Changing a nanobody against a Microgenomates four helix bundle protein

The surface covered by this nanobody consisted of a loop between two helices, the helix ends flanking it, and stretches near both termini of the target, a four helix bundle protein from the Microgenomates group. All structures were computer models, and every effect on binding was predicted from them rather than measured.

Target sequence: MKTYDIHERIYKFTVRVIVLVNKLPKTPSNLVIITQILRSVTSMGANDQEADGTLTKKDFINKFGIVRKENKETNFWLRLIADTNSKEIEKEAIEILAEGKELVAIISSILNKTRKK

Starting nanobody sequence: QVQLVESGGGSVQAGGSLRLSCAASGNIRSIGLFGWFRQGPGKEREGVASIRPARGSTYYTDSVKGRFTISQDNAKNTIYLQMNSLKPEDTAMYFCAGIDERNALTGLMEDYDYWGRGTQVTVSS

Structure prediction before any mutation:
Amino acid sequence: MKTYDIHERIYKFTVRVIVLVNKLPKTPSNLVIITQILRSVTSMGANDQEADGTLTKKDFINKFGIVRKENKETNFWLRLIADTNSKEIEKEAIEILAEGKELVAIISSILNKTRKK
Amino acid sequence: QVQLVESGGGSVQAGGSLRLSCAASGNIRSIGLFGWFRQGPGKEREGVASIRPARGSTYYTDSVKGRFTISQDNAKNTIYLQMNSLKPEDTAMYFCAGIDERNALTGLMEDYDYWGRGTQVTVSS
Repeated sequence: MKTYDIHERIYKFTVRVIVLVNKLPKTPSNLVIITQILRSVTSMGANDQEADGTLTKKDFINKFGIVRKENKETNFWLRLIADTNSKEIEKEAIEILAEGKELVAIISSILNKTRKK
Repeated sequence: QVQLVESGGGSVQAGGSLRLSCAASGNIRSIGLFGWFRQGPGKEREGVASIRPARGSTYYTDSVKGRFTISQDNAKNTIYLQMNSLKPEDTAMYFCAGIDERNALTGLMEDYDYWGRGTQVTVSS
């Protein structure tokens, strides 16, 4: 797998989350969740871009560590969306959540390997 | 393979400016990350700036942020380092380096595959 594939996967994940969020009915609970998930997923994507090309181990671990944290938070909001919306929304949210969980595992592996360098 | 040739080094008084060039040749489309590194007298080699050619995204170490600018000219296959407000502590041999896109996850020095021979920058007080 090419290294740039993880950055592209993170970007595509971010887009999928935003597209899903735009489909949510504007219920009181969804309005709160929309605000939270948009903050976390855009922060995830932005910190990934900042980590891309860093020159020190410390800076990479700091930035990519934030990516992992925001990924986990985004996954939590996706689970709430899946559990509190229509079956159509649930199905899409679960598919995106599966990618989000895979990304956490990959990001964790990268961070562990970088710490050992 | 890829060849990198630096130029533009020289002597300058503190506060001055220099622009370094890194001419890339060979299979340069395979390079996912270009970096500038430097090694000062009695110091270890350190990263200065990097650029990801496909996206144009850049990174700088804290000691040069706001003073140095990395950029690229795709038509000339050249990476630049514009160095402004130079300080004596910027005195170093400056190296251009590249990472194959398949390995370009981080810009850590040990990950760079291709290196130029360097160009000397001397900043006098």

Residues are numbered sequentially along each chain, not by an antibody scheme. At the start, binder L33 in the first binding loop (CDR1) and S50, R52, R55 and Y59 in CDR2 met the target between D52 and D59. CDR3 also touched that stretch and reached target Y4, H7, F60, I110 and K117. Each variant was made from the best design so far, called the reference, and compared with it.

1. E101->R and R102->K, both in CDR3, left predicted affinity about the same. Binder E101 had packed against target Y4, which the new arginine only grazed. Position 102 traded faint contact with target K2 and T3 for faint contact with Y4. This edge of the interface seemed to tolerate the added positive charge without profiting from it, and the starting design remained the reference.

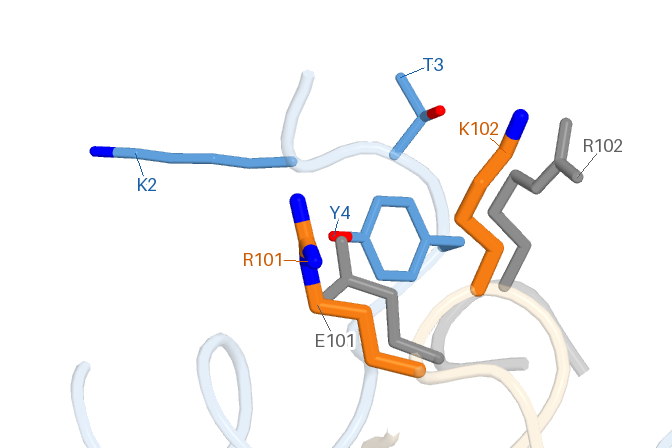
E101->R and R102->K, with old side chains in gray, new ones in orange, and target K2, T3 and Y4 in blue. The close-ups each come from a single predicted structure, whose polar contacts are dashed; the text goes by what most predictions agree on, which may be fewer bonds.

2. With L105->V in CDR3, predicted affinity rose. Leucine had rested on target H7 and I110, whereas valine lay against I6 and I110 and hydrogen-bonded to H7 through its backbone. The shorter side chain may have let the loop settle closer to these helices while keeping nonpolar contact. This variant became the reference.

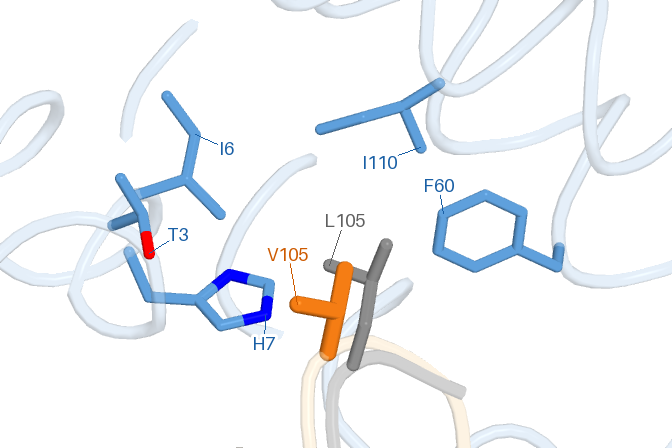
L105->V beside target I6, H7, F60 and I110.

3. The CDR2 changes S50->L and Y59->Q were predicted to impair binding. Binder S50 had hydrogen-bonded to the backbone of target G53, while Y59 covered target G53, T54 and L55 and hydrogen-bonded to D59. Leucine has no hydroxyl and glutamine no ring, so either could have been responsible. The variant could not be placed reliably on the target and was dropped.

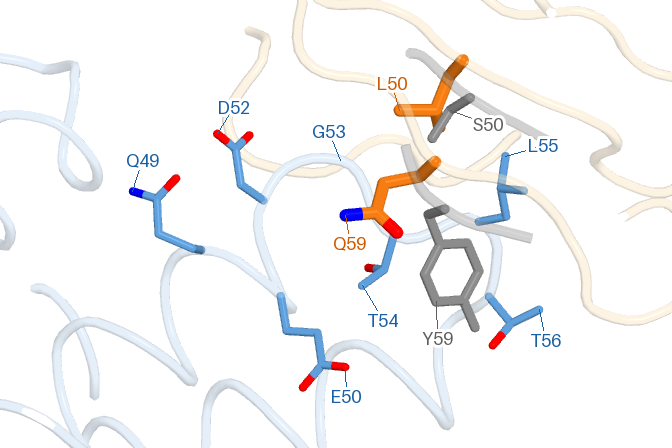
S50->L and Y59->Q near target D52, G53, T54 and L55.

4. Predicted affinity fell sharply with V105->F and G107->Y in CDR3. Binder V105 had touched target I6, H7 and I110, and G107 had formed a backbone-to-backbone hydrogen bond with target T54. Two aromatic rings may have crowded this close approach, although no dependable model of the complex emerged to show it. Neither change was kept.

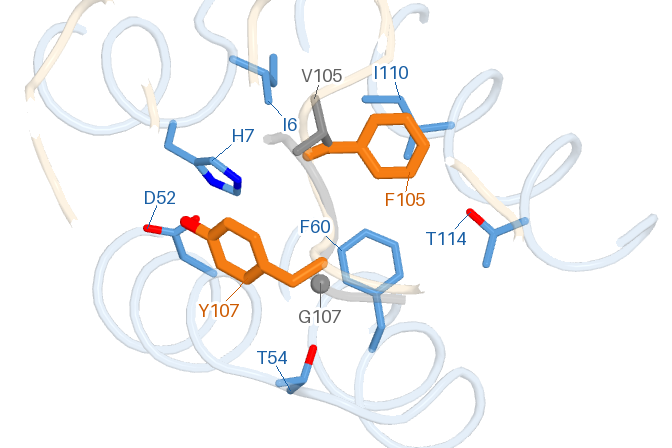
V105->F and G107->Y with target I6, H7, T54 and I110.

5. D100->T and G107->T, again in CDR3, gave higher predicted affinity. Position 100 made no lasting target contact before or after. Binder T107 packed against target G53 and hydrogen-bonded to the backbone of both G53 and T54, a job suited to a small side chain with a hydroxyl. Binder T106 gained contacts with target T114 and K117, and L108 with target L55. Binder R102 and E110 left target Y4 and K117, respectively, and V105 lost its bond to target H7. The contacts pointed toward T107, but the changes were not separated, and both were carried forward.

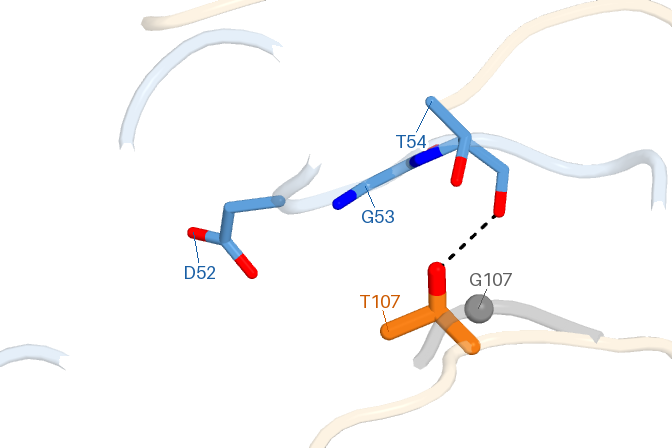
G107->T beside target D52, G53 and T54.

6. Y59->Q in CDR2 with T107->D in CDR3 made predicted affinity much lower. Both original residues had contacted target G53 and T54, and without them the binding arrangement was uncertain. Aspartate may have been a poor partner for backbone carbonyls near acidic target D52, but the tyrosine ring was lost at the same time. The reference stood.

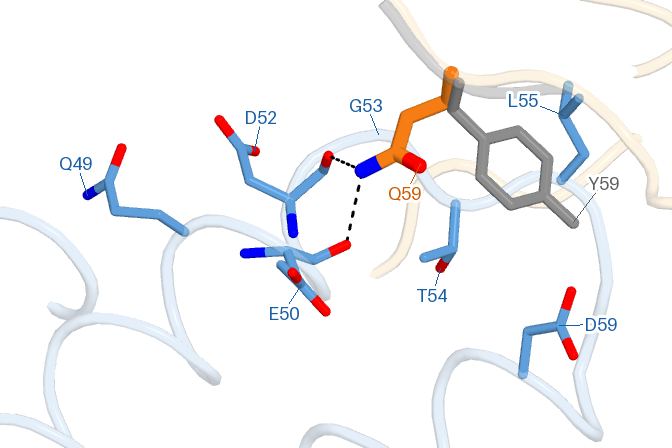
Y59->Q near target G53, T54, L55 and D59.

7. L33->F in CDR1 and V105->P in CDR3 were predicted to improve binding greatly. Phenylalanine extended the packing at position 33 from target G53 to D52 as well. Proline kept target I110, gave up I6, F60 and F64, and restored the backbone hydrogen bond to H7. Binder R52 also gained a hydrogen bond to target Q49, while T106 left target T114. Broader cover from the aromatic ring or a stiffer CDR3 could have helped, and the pair entered the reference together.

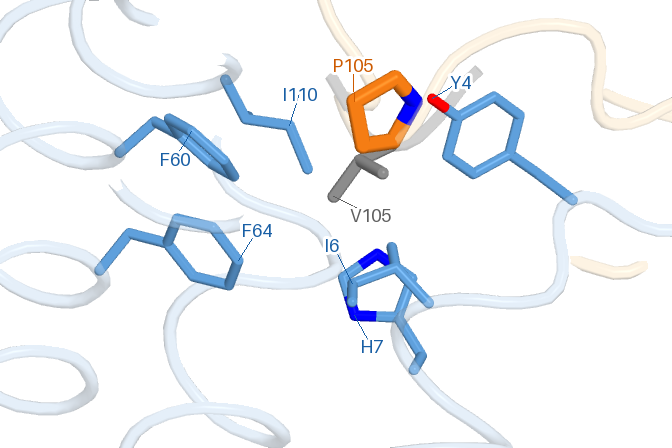
V105->P among target I6, H7, F60, F64 and I110.

8. Y59->G alone caused a large fall in predicted affinity and was discarded. Tyrosine had spanned target G53, T54, L55 and D59, hydrogen-bonding to the last, whereas glycine scarcely reached G53 and L55. Binder S50 and framework residue F37 also lost their packing against target L55. A salt bridge gained between binder D111 and target K117 evidently did not compensate.

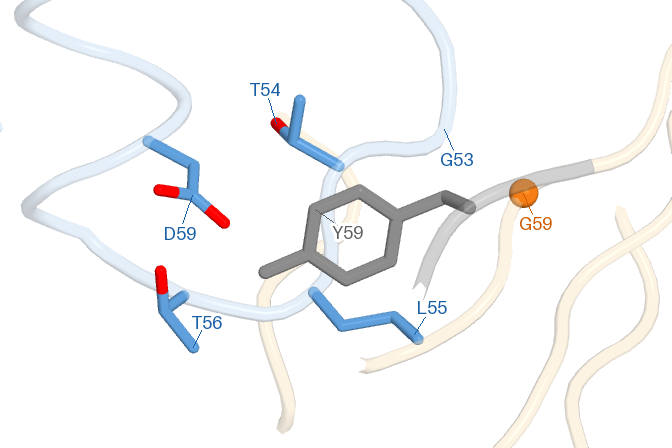
Y59->G beside target G53, T54, L55 and D59.

9. Predicted affinity was also much lower after S50->G in CDR2. Serine had hydrogen-bonded to the backbone of target G53 and touched L55, and the glycine variant had no trustworthy placement. Even this small side chain appeared important for holding the target loop, though added flexibility may also have mattered. Serine stayed.

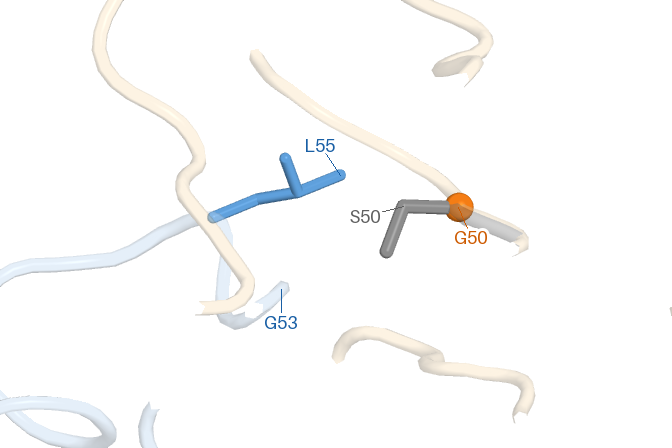
S50->G, laid onto the reference's pose, with target G53 and L55.

10. Combining S50->N with Y59->A was predicted to impair binding severely. Asparagine kept the hydrogen bond to target G53 and packed against G53 and L55, but alanine only brushed those residues. Binder F37 lost target L55, and R102 lost a salt bridge to target D52, although new salt bridges formed elsewhere. The missing ring was a plausible cause, given variant 8, but asparagine could have contributed. Both were rejected.

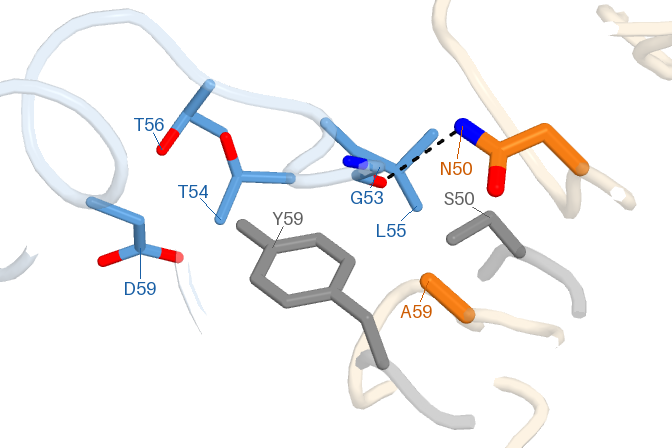
S50->N and Y59->A near target G53, L55 and D59.

11. F33->L in CDR1 and R102->Y in CDR3 lowered predicted affinity steeply. Both original residues had engaged target D52, F33 by packing and R102 by a salt bridge, which neutral tyrosine cannot form. The new complex was too uncertain to interpret, so a weaker hold on that aspartate was only an inference. The reference was unchanged.

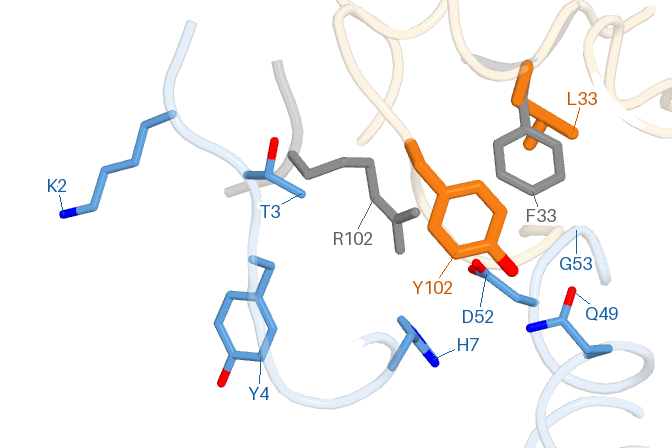
F33->L and R102->Y, laid onto the reference's pose, with target Y4, D52 and G53.

12. With A104->R and P105->I in CDR3, predicted affinity fell. Alanine had hardly touched target Y4, and arginine formed a salt bridge with target D52. Isoleucine kept proline's contacts with target H7 and I110, while binder R52 lost its bond to target Q49. The contacts did not clearly explain the fall, and the variant was set aside despite its extra salt bridge.

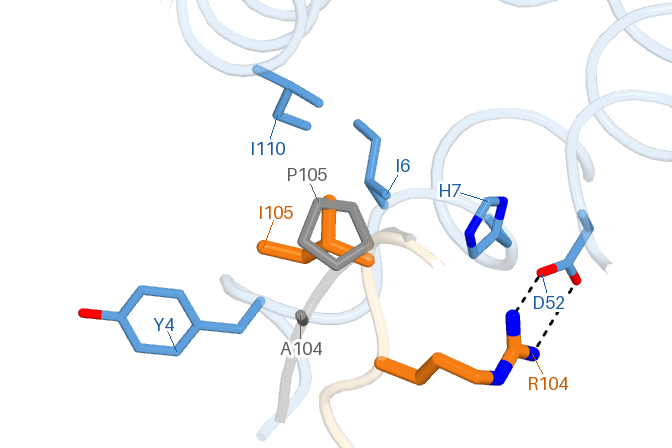
A104->R and P105->I with target Y4, H7, D52 and I110.

13. Y59->N in CDR2 gave far lower predicted affinity. Asparagine hydrogen-bonded to the backbone of target D52 and G53 and packed against G53, but lacked tyrosine's contacts with T54, L55 and D59. Binder F37, R52 and R102 lost their links to target L55, Q49 and D52, respectively. New hydrogen bonds apparently could not replace the ring's breadth and reach, so tyrosine was retained.

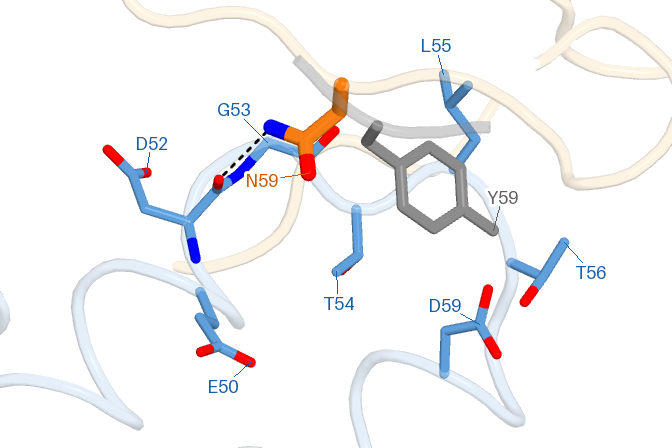
Y59->N beside target D52, G53, T54, L55 and D59.

14. The CDR3 pair I99->T and R102->Y was predicted to impair binding greatly. Binder I99 had no persistent target contact, while R102 had lain against target Y4 and paired with D52. No reliable complex was obtained. Losing the arginine was common to this variant and variant 11, but I99 might have supported the loop's shape, so the cause stayed open. Neither change was adopted.

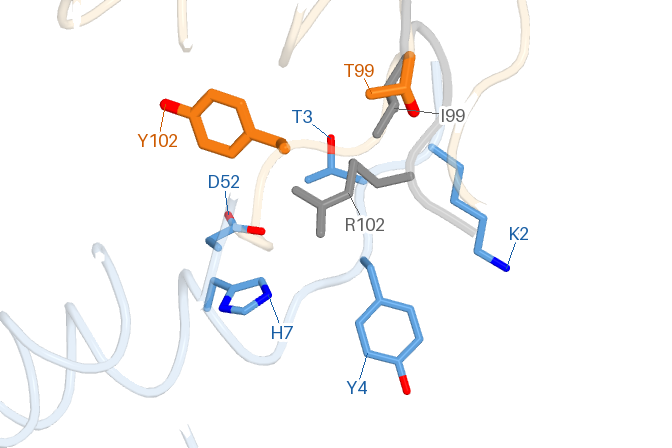
I99->T and R102->Y, laid onto the reference's pose, with target Y4, H7 and D52.

15. After L108->T in CDR3, predicted affinity fell a long way. Leucine had nestled against target L55, T56 and K57, and the variant's position on the target was unresolved. Threonine, shorter and more polar, probably could not cover the nonpolar parts of those residues. The reference kept leucine.

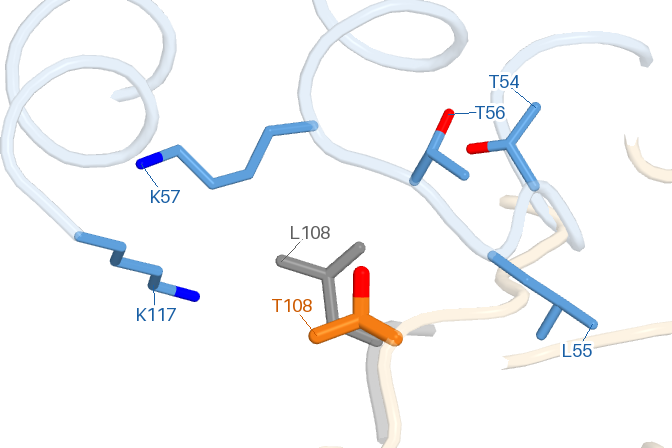
L108->T, laid onto the reference's pose, with target L55, T56 and K57.

16. P105->W in CDR3 left predicted affinity much lower. Tryptophan preserved both the backbone hydrogen bond to target H7 and the packing against I110, so the contacts offered no explanation. A preference for a compact residue, perhaps helped by proline's rigidity, would fit all the changes tried here. Proline remained.

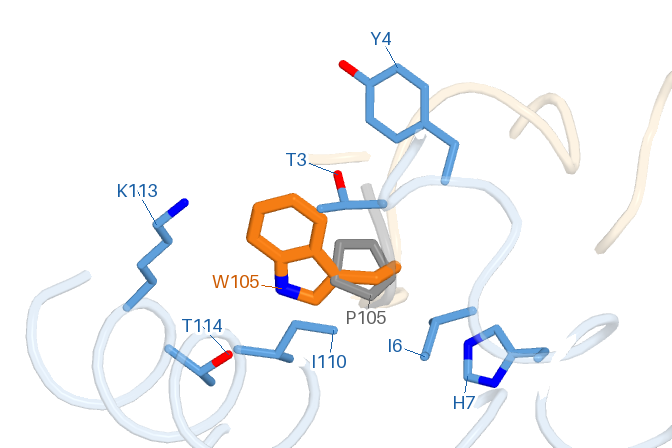
P105->W among target I6, H7, I110 and T114.

17. Together, F33->L in CDR1 and L108->E in CDR3 were predicted to impair binding heavily. They removed the ring over target D52 and G53 and put a charge where leucine had met target L55, T56 and K57. Any attraction to that lysine was apparently insufficient, although the modelled arrangement was too doubtful to read. This variant was not kept.

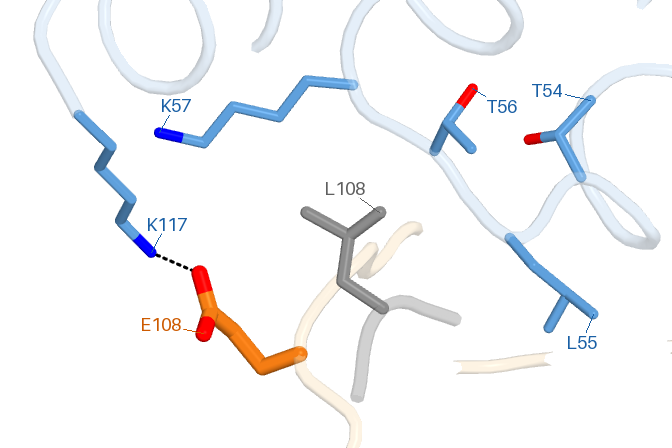
L108->E near target L55, T56 and K57.

The best design overall was variant 7, carrying L33->F, D100->T, L105->P and G107->T relative to the start. Its predicted affinity was far higher than that of the starting nanobody, and its interface was modelled with confidence.

Final nanobody sequence: QVQLVESGGGSVQAGGSLRLSCAASGNIRSIGFFGWFRQGPGKEREGVASIRPARGSTYYTDSVKGRFTISQDNAKNTIYLQMNSLKPEDTAMYFCAGITERNAPTTLMEDYDYWGRGTQVTVSS

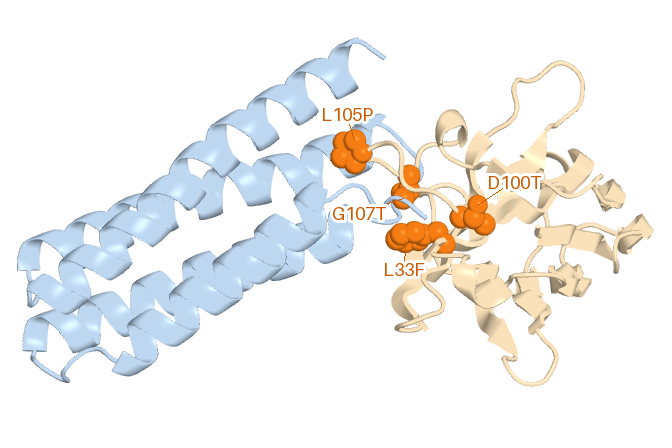
The final complex, with the target in pale blue, the binder in pale orange, and side chains that differ from the start as orange spheres.

The predictions favored a binder that enclosed the target stretch from D52 to K57, pairing hydrogen bonds to its backbone with broad packing. Single changes gave the clearest support to three binder residues: the small hydroxyl-bearing S50, the aromatic Y59 reaching target D59, and the hydrophobic L108. Paired changes suggested an aromatic ring at binder position 33, threonine at 107, and arginine at 102 opposite target D52. Against target H7 and I110, a compact residue was preferred at binder position 105, with proline in the best design. The predictions argued against shrinking Y59, stripping the side chain from S50, making position 108 polar or putting a bulky residue at 105. Less directly, they also disfavored a large or acidic residue at 107.